A nanobody against a Gemmatimonadota HMG-CoA reductase

The surface covered by this nanobody is mostly β-strand, with exposed backbone and a mix of aliphatic and charged side chains. It belongs to hydroxymethylglutaryl-CoA reductase from a Gemmatimonadota bacterium, possibly a single domain of it. All structures and binding changes here were computed, and none was checked by experiment.

Target sequence: MEIDLALTADAATIDAAGKLNLLGVFDQISAARFPARHGRLTLVLRFTGGVADAGTHELTIKLMTPSGAELVAIRGELNVSPGRGSIQTGIRVPHVINMDGLVFQEAGVHTFEILVNDRHQATLPLTIAQQGPVS

Starting nanobody, numbered sequentially rather than by an antibody scheme: QVQLQESGGGLVQAGGSLRLSCAASRSISGFLAMNWYRQPPGMQRELVATIKRDGGTKYADSVKGRFTISRDRARNTVYLQMNSLKPEDTGVYYCNAKAKLGNTPFTIIYWGQGTQVTVSS

Co-folded model of the target and the binder:
């Protein structure tokens, strides 16, 4: 199982036909003061694989600070079924993960480290930029 | 969402006691579990103690009988009572909290910033 799409956005949906809709894709959050609370962060991932990858996979997403500390981690099972409309092409499964009210303790480049079955599959940077001097 | 703040660390002589506190910015009643971890100098972070939502507890073998995890739901705080401290207990102690991520089958784990514990011989 691999990841062919990883991004952060203001919002995302997956419609009844399986289409992914993205609103407000970004890679930077600006904050004047720390700790800084961000209202909603939507993480969008798309998993790819062959038909042999159908089944249950363990997903771990770690948000790492610039200093190397783990700010949060998300864990769960990813259940992948063979597609009804796809006979031969394998698996392409989007996932939308909403994180509300994340609190960032420091400016700098944070990273999402994405693991499937305890194996690293992707790194997604997110810059937390300081917006001017802190009063 | 959730901020965790550890306190109560410090310098203590071997055989002494400390109580660590982990204050949450919101109610702890909804968390699936809260944990204490420690990171000894130059080593990986290791699990020390767990308290589950139902009150069940677990401890690392190295601390059984010496450490007690407890909570005060009214104060949104989890404690680690550390007795009979040894130099080997030296490290940065971290609190974390495990919660359900919205209505999804996923969980989210929040980490505190850590508090230093130093046990001198």
């Amino acid at each position: 199982m691999e990841i062919d799409l990883a991004l952060t956005a203001d919002a995302a949906t997956i419609d009844a036909a399986g289409k992914l809709n993205l609103l407000g894709v970004f890679d930077q959050i600006s904050a004047a003061r720390f700790p800084a609370r961000h209202g909603r962060l939507t993480l969008v991932l798309r998993f790819t694989g062959g038909v042999a990858d159908a089944g249950t996979h363990e997903l771990t997403i770690k948000l790492m600070t610039p200093s190397g500390a783990e700010l949060v981690a998300i864990r769960g099972e990813l259940n992948v079924s063979p597609g009804r409309g796809s006979i031969q092409t394998g698996i392409r499964v989007p996932h939308v993960i909403n994180m509300d009210g994340l609190v960032f303790q420091e400016a700098g480049v944070h990273t999402f480290e994405i693991l499937v079955n305890d194996r690293h599959q992707a790194t997604l940077p997110l810059t937390i930029a300081q917006q001017g001097p802190v009063s | 969402q959730v901020q965790l703040q550890e306190s109560g660390g410090g310098l203590v002589q071997a055989g002494g006691s400390l109580r660590l506190s982990c204050a949450a910015s919101r109610s702890i009643s909804g968390f699936l579990a809260m944990n204490w971890y420690r990171q000894p100098p130059g080593m990986q972070r290791e699990l020390v103690a767990t308290i589950k939502r139902d009150g069940g507890t677990k401890y690392a073998d190295s601390v059984k009988g010496r450490f007690t995890i407890s909570r005060d739901r009214a104060r949104n705080t989890v404690y680690l009572q550390m007795n009979s401290l040894k130099p080997e207990d030296t490290g940065v102690y971290y609190c974390n909290a495990k919660a359900k991520l919205g209505n999804t089958p996923f969980t989210i784990i929040y980490w505190g910033q850590g508090t230093q514990v130093t046990v001198s011989s």

In the starting model, CDR3 ran alongside the target strand from Leu71 to Gly76, pairing backbone to backbone. The binder's framework residues Gln1, Gln3, Trp111 and Gln113 added contacts nearby. Each step swapped binder residues in the reference, the best design up to that point.

1. L101N and I109N changed CDR3 residues that touched target Ile74 and Arg75, respectively; Ile109 also made a backbone hydrogen bond with target Ala73. The pair was predicted to weaken binding and was dropped. The variant could not be placed reliably, perhaps because it had lost hydrophobic contact.

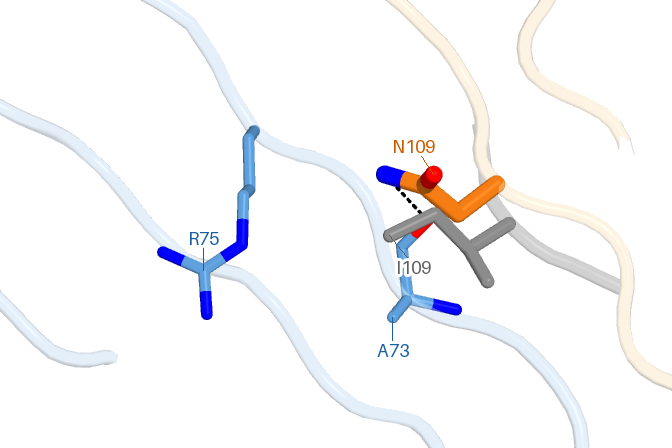
I109N near target Ala73 and Arg75, with the old side chain gray, the new one orange and target residues blue. Only one of the repeated predictions is pictured each time, with dashes for its possible hydrogen bonds; the text counts only contacts that most of the models share.

2. F106Y and Y110F moved a hydroxyl between rings. Phe106 lay against target Leu59, Ile74, Arg75 and Gly76, and Tyr110 against target Val72. Together they were predicted to strengthen binding, giving a new reference. Both rings kept their contacts, and Tyr106 also touched and hydrogen-bonded to target His95. That bond may have helped, as may a wholly nonpolar ring beside the valine.

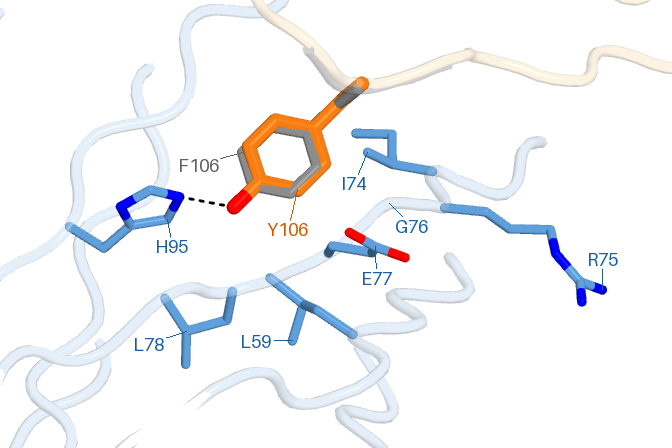
F106Y among target Leu59, Ile74, Arg75, Gly76 and His95.

3. T107P replaced a threonine hydrogen-bonded to the backbone of target Arg75, while F110Y altered the ring on target Val72. Binding was predicted to weaken sharply, so neither was kept. No dependable complex emerged. Proline lacks an amide hydrogen and probably disrupted the strand pairing.

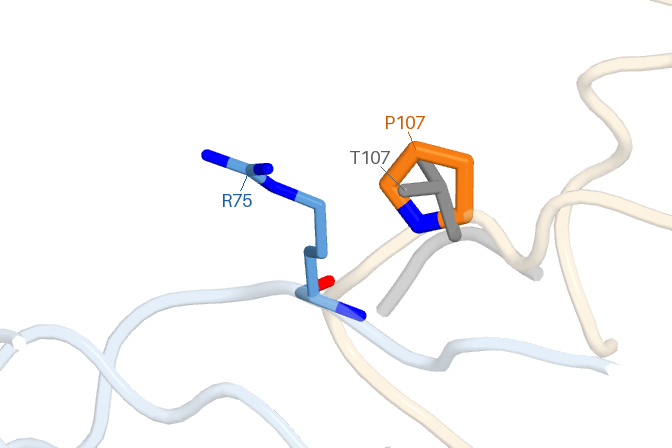
T107P beside target Arg75.

4. I108P and I109R changed adjacent isoleucines, the first resting on target Val72 and Ile74, the second on target Ala73 and Arg75. They were predicted to diminish binding greatly and were discarded. The binding mode became uncertain. Proline may have distorted the strand, and arginine may have been repelled by Arg75.

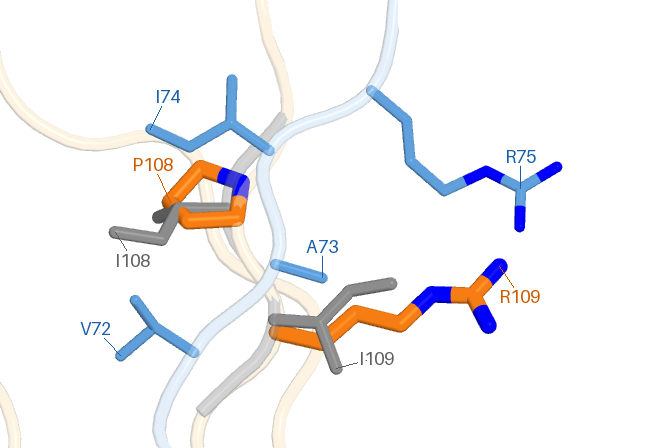
I108P and I109R opposite target Val72, Ala73, Ile74 and Arg75.

5. I109E put an acid where isoleucine had leaned on target Arg75, accompanied by F110Y over target Val72. This was predicted to weaken binding, and the reference stood. Glu109 kept the backbone pairing and formed a salt bridge with Arg75, but binder Gln1 lost touch with target Asp100. An exposed salt bridge may barely repay the water it displaces, though the tyrosine could also have been responsible.

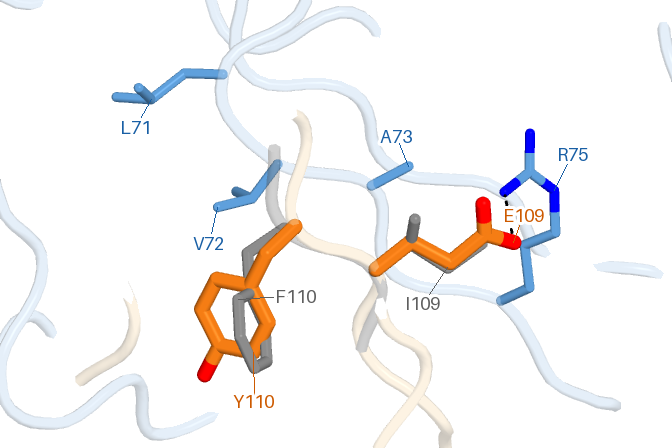
I109E and F110Y near target Val72, Ala73 and Arg75.

6. Y106F removed the hydroxyl bonded to target His95, and I108V shortened the side chain on target Val72 and Ile74. These small changes were predicted to diminish binding severely and were rejected. With no trustworthy model of the complex, the cause was unclear, but loosening neighboring anchors together seemed plausible.

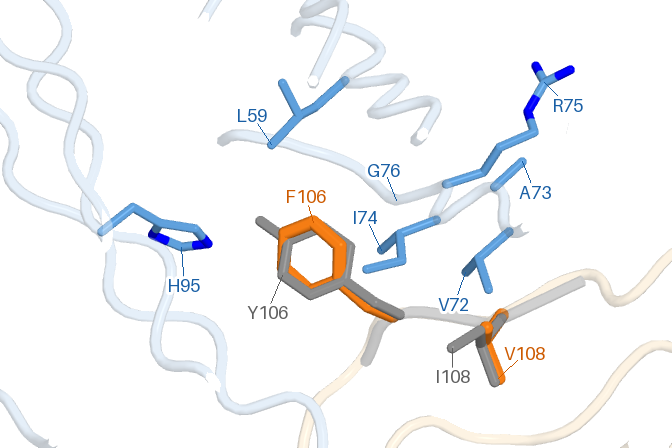
Y106F and I108V with target Leu59, Val72, Ile74 and His95.

7. T107W put a large ring at the position paired with target Arg75, alongside F110Y at target Val72. The combination was predicted to weaken binding greatly and was set aside. Its placement was unresolved. Tryptophan could still pair through its backbone, so its bulk or the accompanying tyrosine may have interfered.

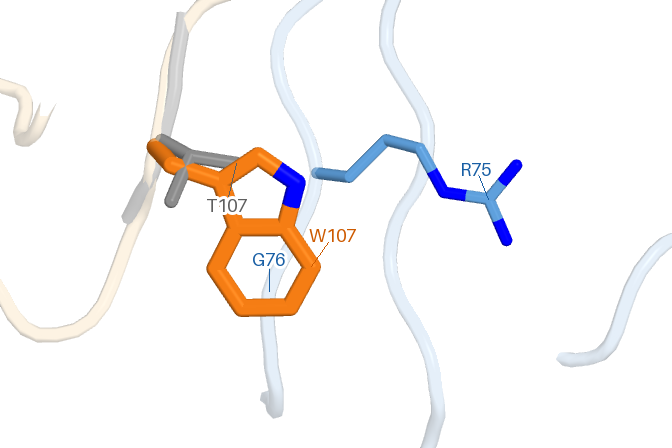
T107W beside target Arg75 and Gly76.

8. K98V changed a CDR3 lysine with no persistent target contact, and I109S shrank the residue touching target Arg75. They were predicted to boost binding and became part of the reference. Ser109 stayed paired with target Ala73 but left Arg75, binder Thr107 lost its additional bond to the Arg75 backbone, and Val98 made no lasting contact. The contacts did not explain the gain; valine may have steadied the binder's own strand.

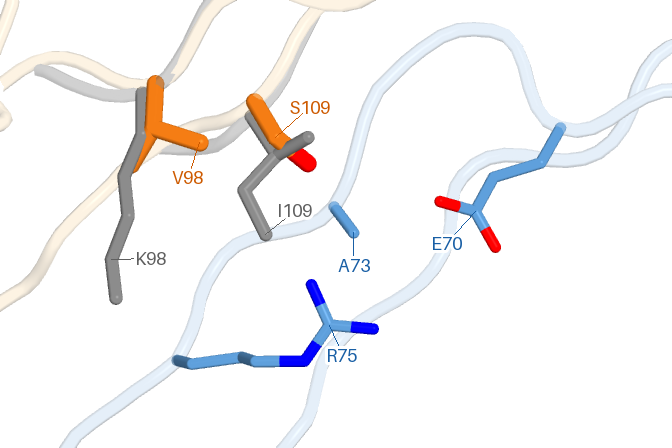
K98V and I109S, with target Glu70, Ala73 and Arg75.

9. S29D altered a CDR1 serine without a regular target partner, while Y106F again removed the hydroxyl bonded to target His95. The swaps were predicted to diminish binding and were not retained. Asp29 found no partner either. Phe106 kept the ring contacts and touched target Glu77, but lost the hydrogen bond. That loss was the likelier cause, in keeping with step 2, although the aspartate's effect was not separated.

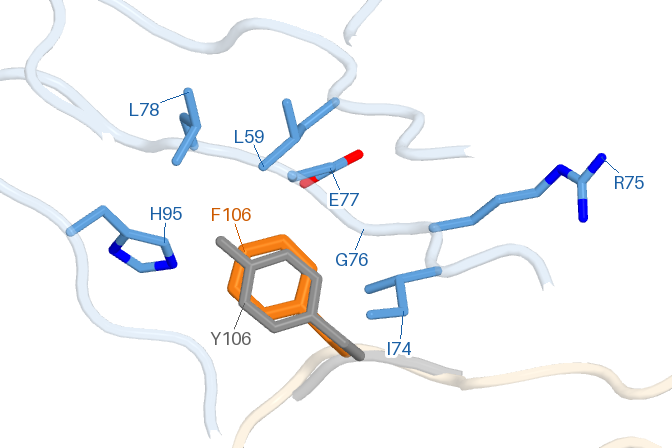
Y106F among target Leu59, Ile74, Glu77 and His95.

10. Y106R, T107I and S109R replaced the ring reaching target His95 and the residues paired with target Arg75 and Ala73. Binding was predicted to weaken drastically, leaving the reference unchanged. No convincing arrangement was found. Losing the ring while adding positive charge near Arg75 probably hurt.

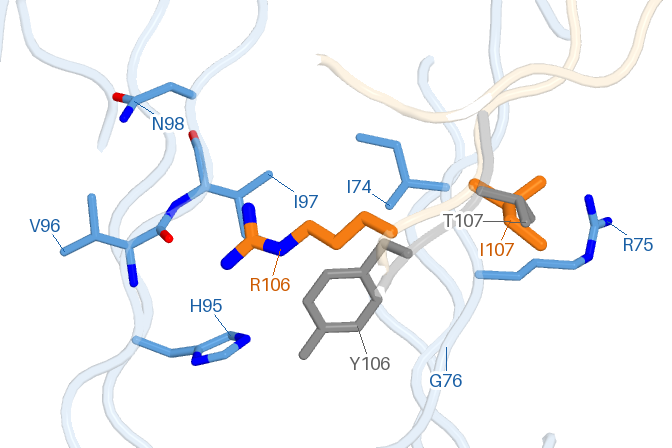
Y106R and T107I near target Ile74, Arg75, His95 and Ile97.

11. F31L in CDR1, with K100P and P105G in CDR3, changed residues that had no sustained contact with the target. The set was predicted to strengthen binding and was carried forward. The new residues made no such contact either, but binder Tyr106 now also reached target Glu77 and Ile97. Relocating a proline may have reshaped the loop and seated the ring better, though no single swap could be credited.

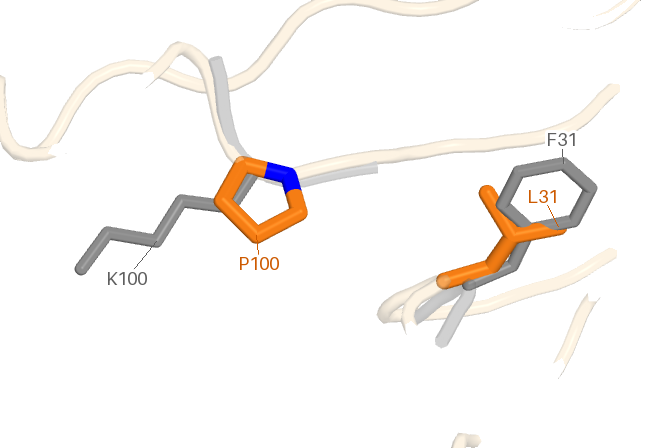
F31L and K100P, with no target residue close enough to be drawn.

12. L101M changed the leucine on target Ile74, and Y106P replaced the ring spanning target Leu59, Ile74 to Glu77, His95 and Ile97. The pair was predicted to diminish binding greatly and was abandoned. The complex was too uncertain to read, but proline could hardly have covered the same surface or reached His95 with a hydrogen bond.

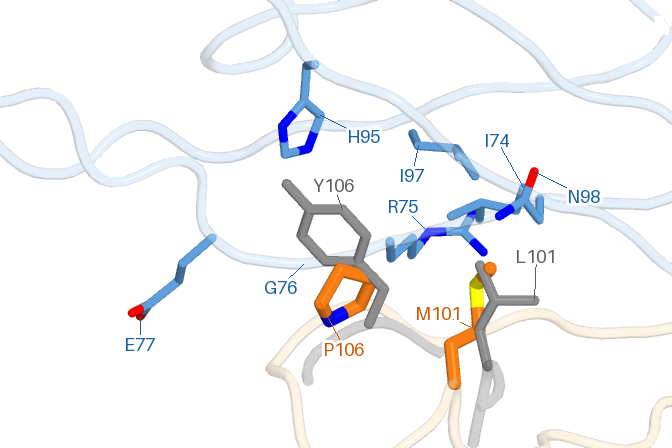
Y106P and L101M near target Ile74, Arg75, His95 and Ile97.

13. Y106I and I108V put smaller aliphatic residues at the positions touching target His95 and Val72, respectively, both of which also met Ile74. Binding was predicted to weaken steeply, and both were dropped. Again the binder had no well-defined position, suggesting that hydrophobicity without the right size and shape was insufficient.

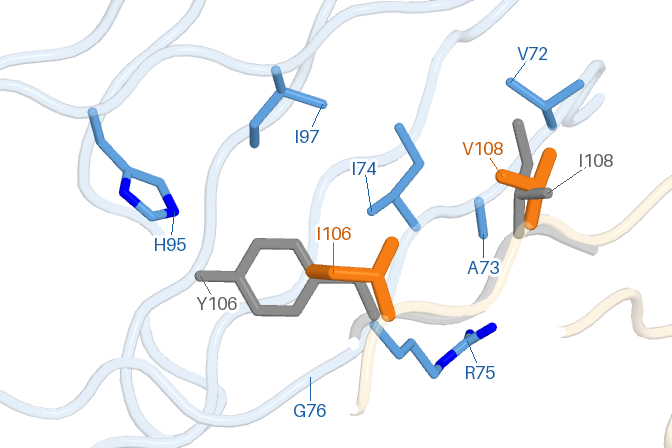
Y106I and I108V with target Val72, Ile74, His95 and Ile97.

14. T107Q and S109Y enlarged the residues paired with target Arg75 and Ala73; by now Ser109 made an additional hydrogen bond to the Ala73 backbone. They were predicted to weaken binding, so the reference held. The strand pairing survived and Tyr109 lay against Ala73 and Arg75, but the serine's extra bond was gone. Added surface apparently did not compensate.

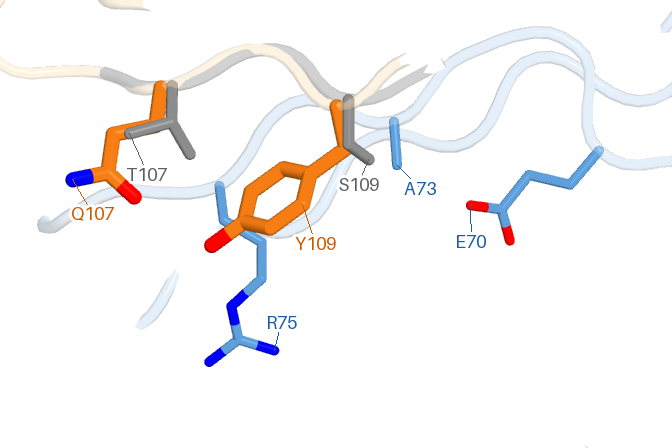
T107Q and S109Y near target Glu70, Ala73 and Arg75.

15. S109E replaced the serine bonded to target Ala73, while F110Y added a hydroxyl to the ring on target Val72. This was predicted to diminish binding substantially and was not adopted. As in step 5, the backbone pairing and ring contact remained and a salt bridge formed with target Arg75. Here the serine's extra bond was also lost, which may have deepened the penalty.

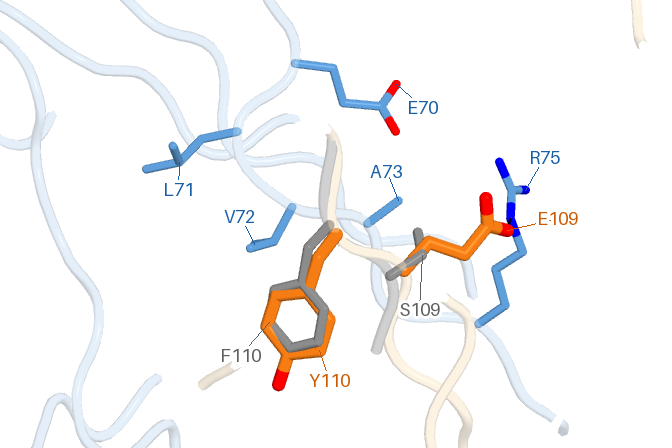
S109E and F110Y near target Val72, Ala73 and Arg75.

16. L101I, Y106L and I108K changed the side chains clustered around target Ile74. Together they were predicted to weaken binding severely, and none was kept. No reliable interface could be modelled. Removing the ring and putting a charge against target Val72 and Ile74 probably dismantled the hydrophobic center.

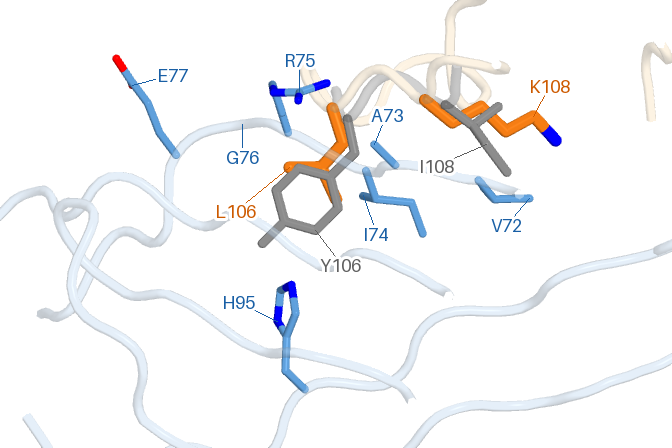
Y106L and I108K with target Val72, Ile74, Arg75 and His95.

17. L101Q and F110V replaced the leucine on target Ile74 and the ring on target Val72. They were predicted to diminish binding greatly and were discarded. Gln101 left Ile74 and hydrogen-bonded to the backbone of target Asn98, while Val110 still touched Val72. Binder Gln1 paired with target Gly101 and binder Arg26 moved away from the like charge of target Arg37, but Ser109 lost its extra bond. Reduced hydrophobic cover probably outweighed the polar gains.

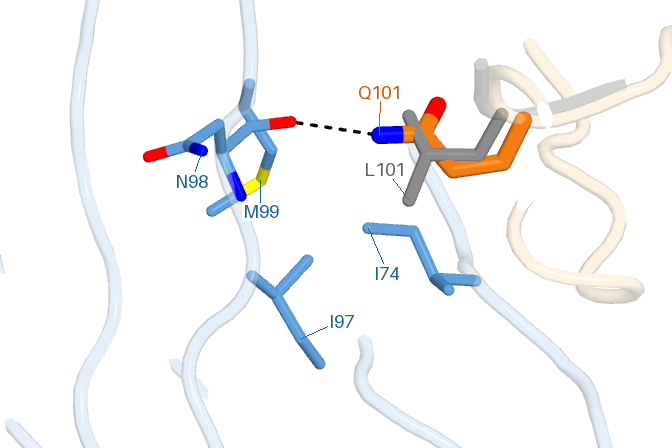
L101Q near target Ile74, Ile97, Asn98 and Met99.

The best design came from step 11 and carried F31L, K98V, K100P, P105G, F106Y, I109S and Y110F. It was predicted to bind far more strongly than the starting nanobody, with moderate confidence in the modelled interface.

Final sequence: QVQLQESGGGLVQAGGSLRLSCAASRSISGLLAMNWYRQPPGMQRELVATIKRDGGTKYADSVKGRFTISRDRARNTVYLQMNSLKPEDTGVYYCNAVAPLGNTGYTISFWGQGTQVTVSS

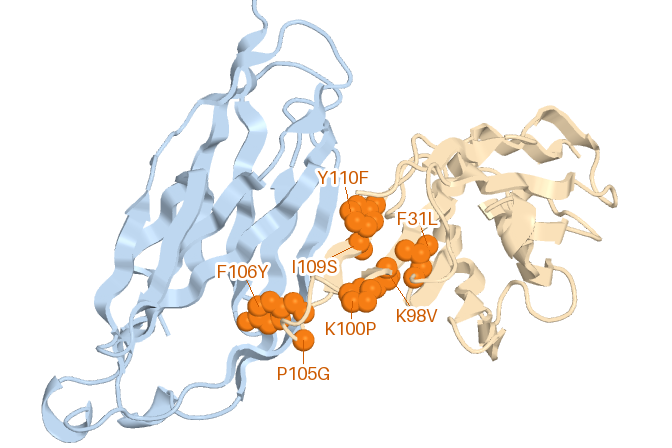
The whole final complex, with the target pale blue, the binder pale orange and side chains that differ from the start as orange spheres.

For this target, the predictions favored a CDR3 strand paired with the backbone of target Ala73 and Arg75, with hydrophobic side chains covering target Val72 and Ile74. On the binder, that meant leucine at 101, isoleucine at 108 and phenylalanine at 110, with tyrosine at 106 to supply both a broad ring and a hydrogen bond to target His95. Small hydroxyl-bearing residues suited 107 and 109, and framework Trp111 kept its contact with target Glu70. Positions outside the interface also mattered, possibly by shaping the loop.

The predictions disfavored proline at 106 to 108, nonaromatic residues at 106, smaller or polar replacements in the hydrophobic cluster, and bulky or charged residues at 109, even when they formed a salt bridge. Because every step combined swaps, these preferences remain inferences from groups of changes.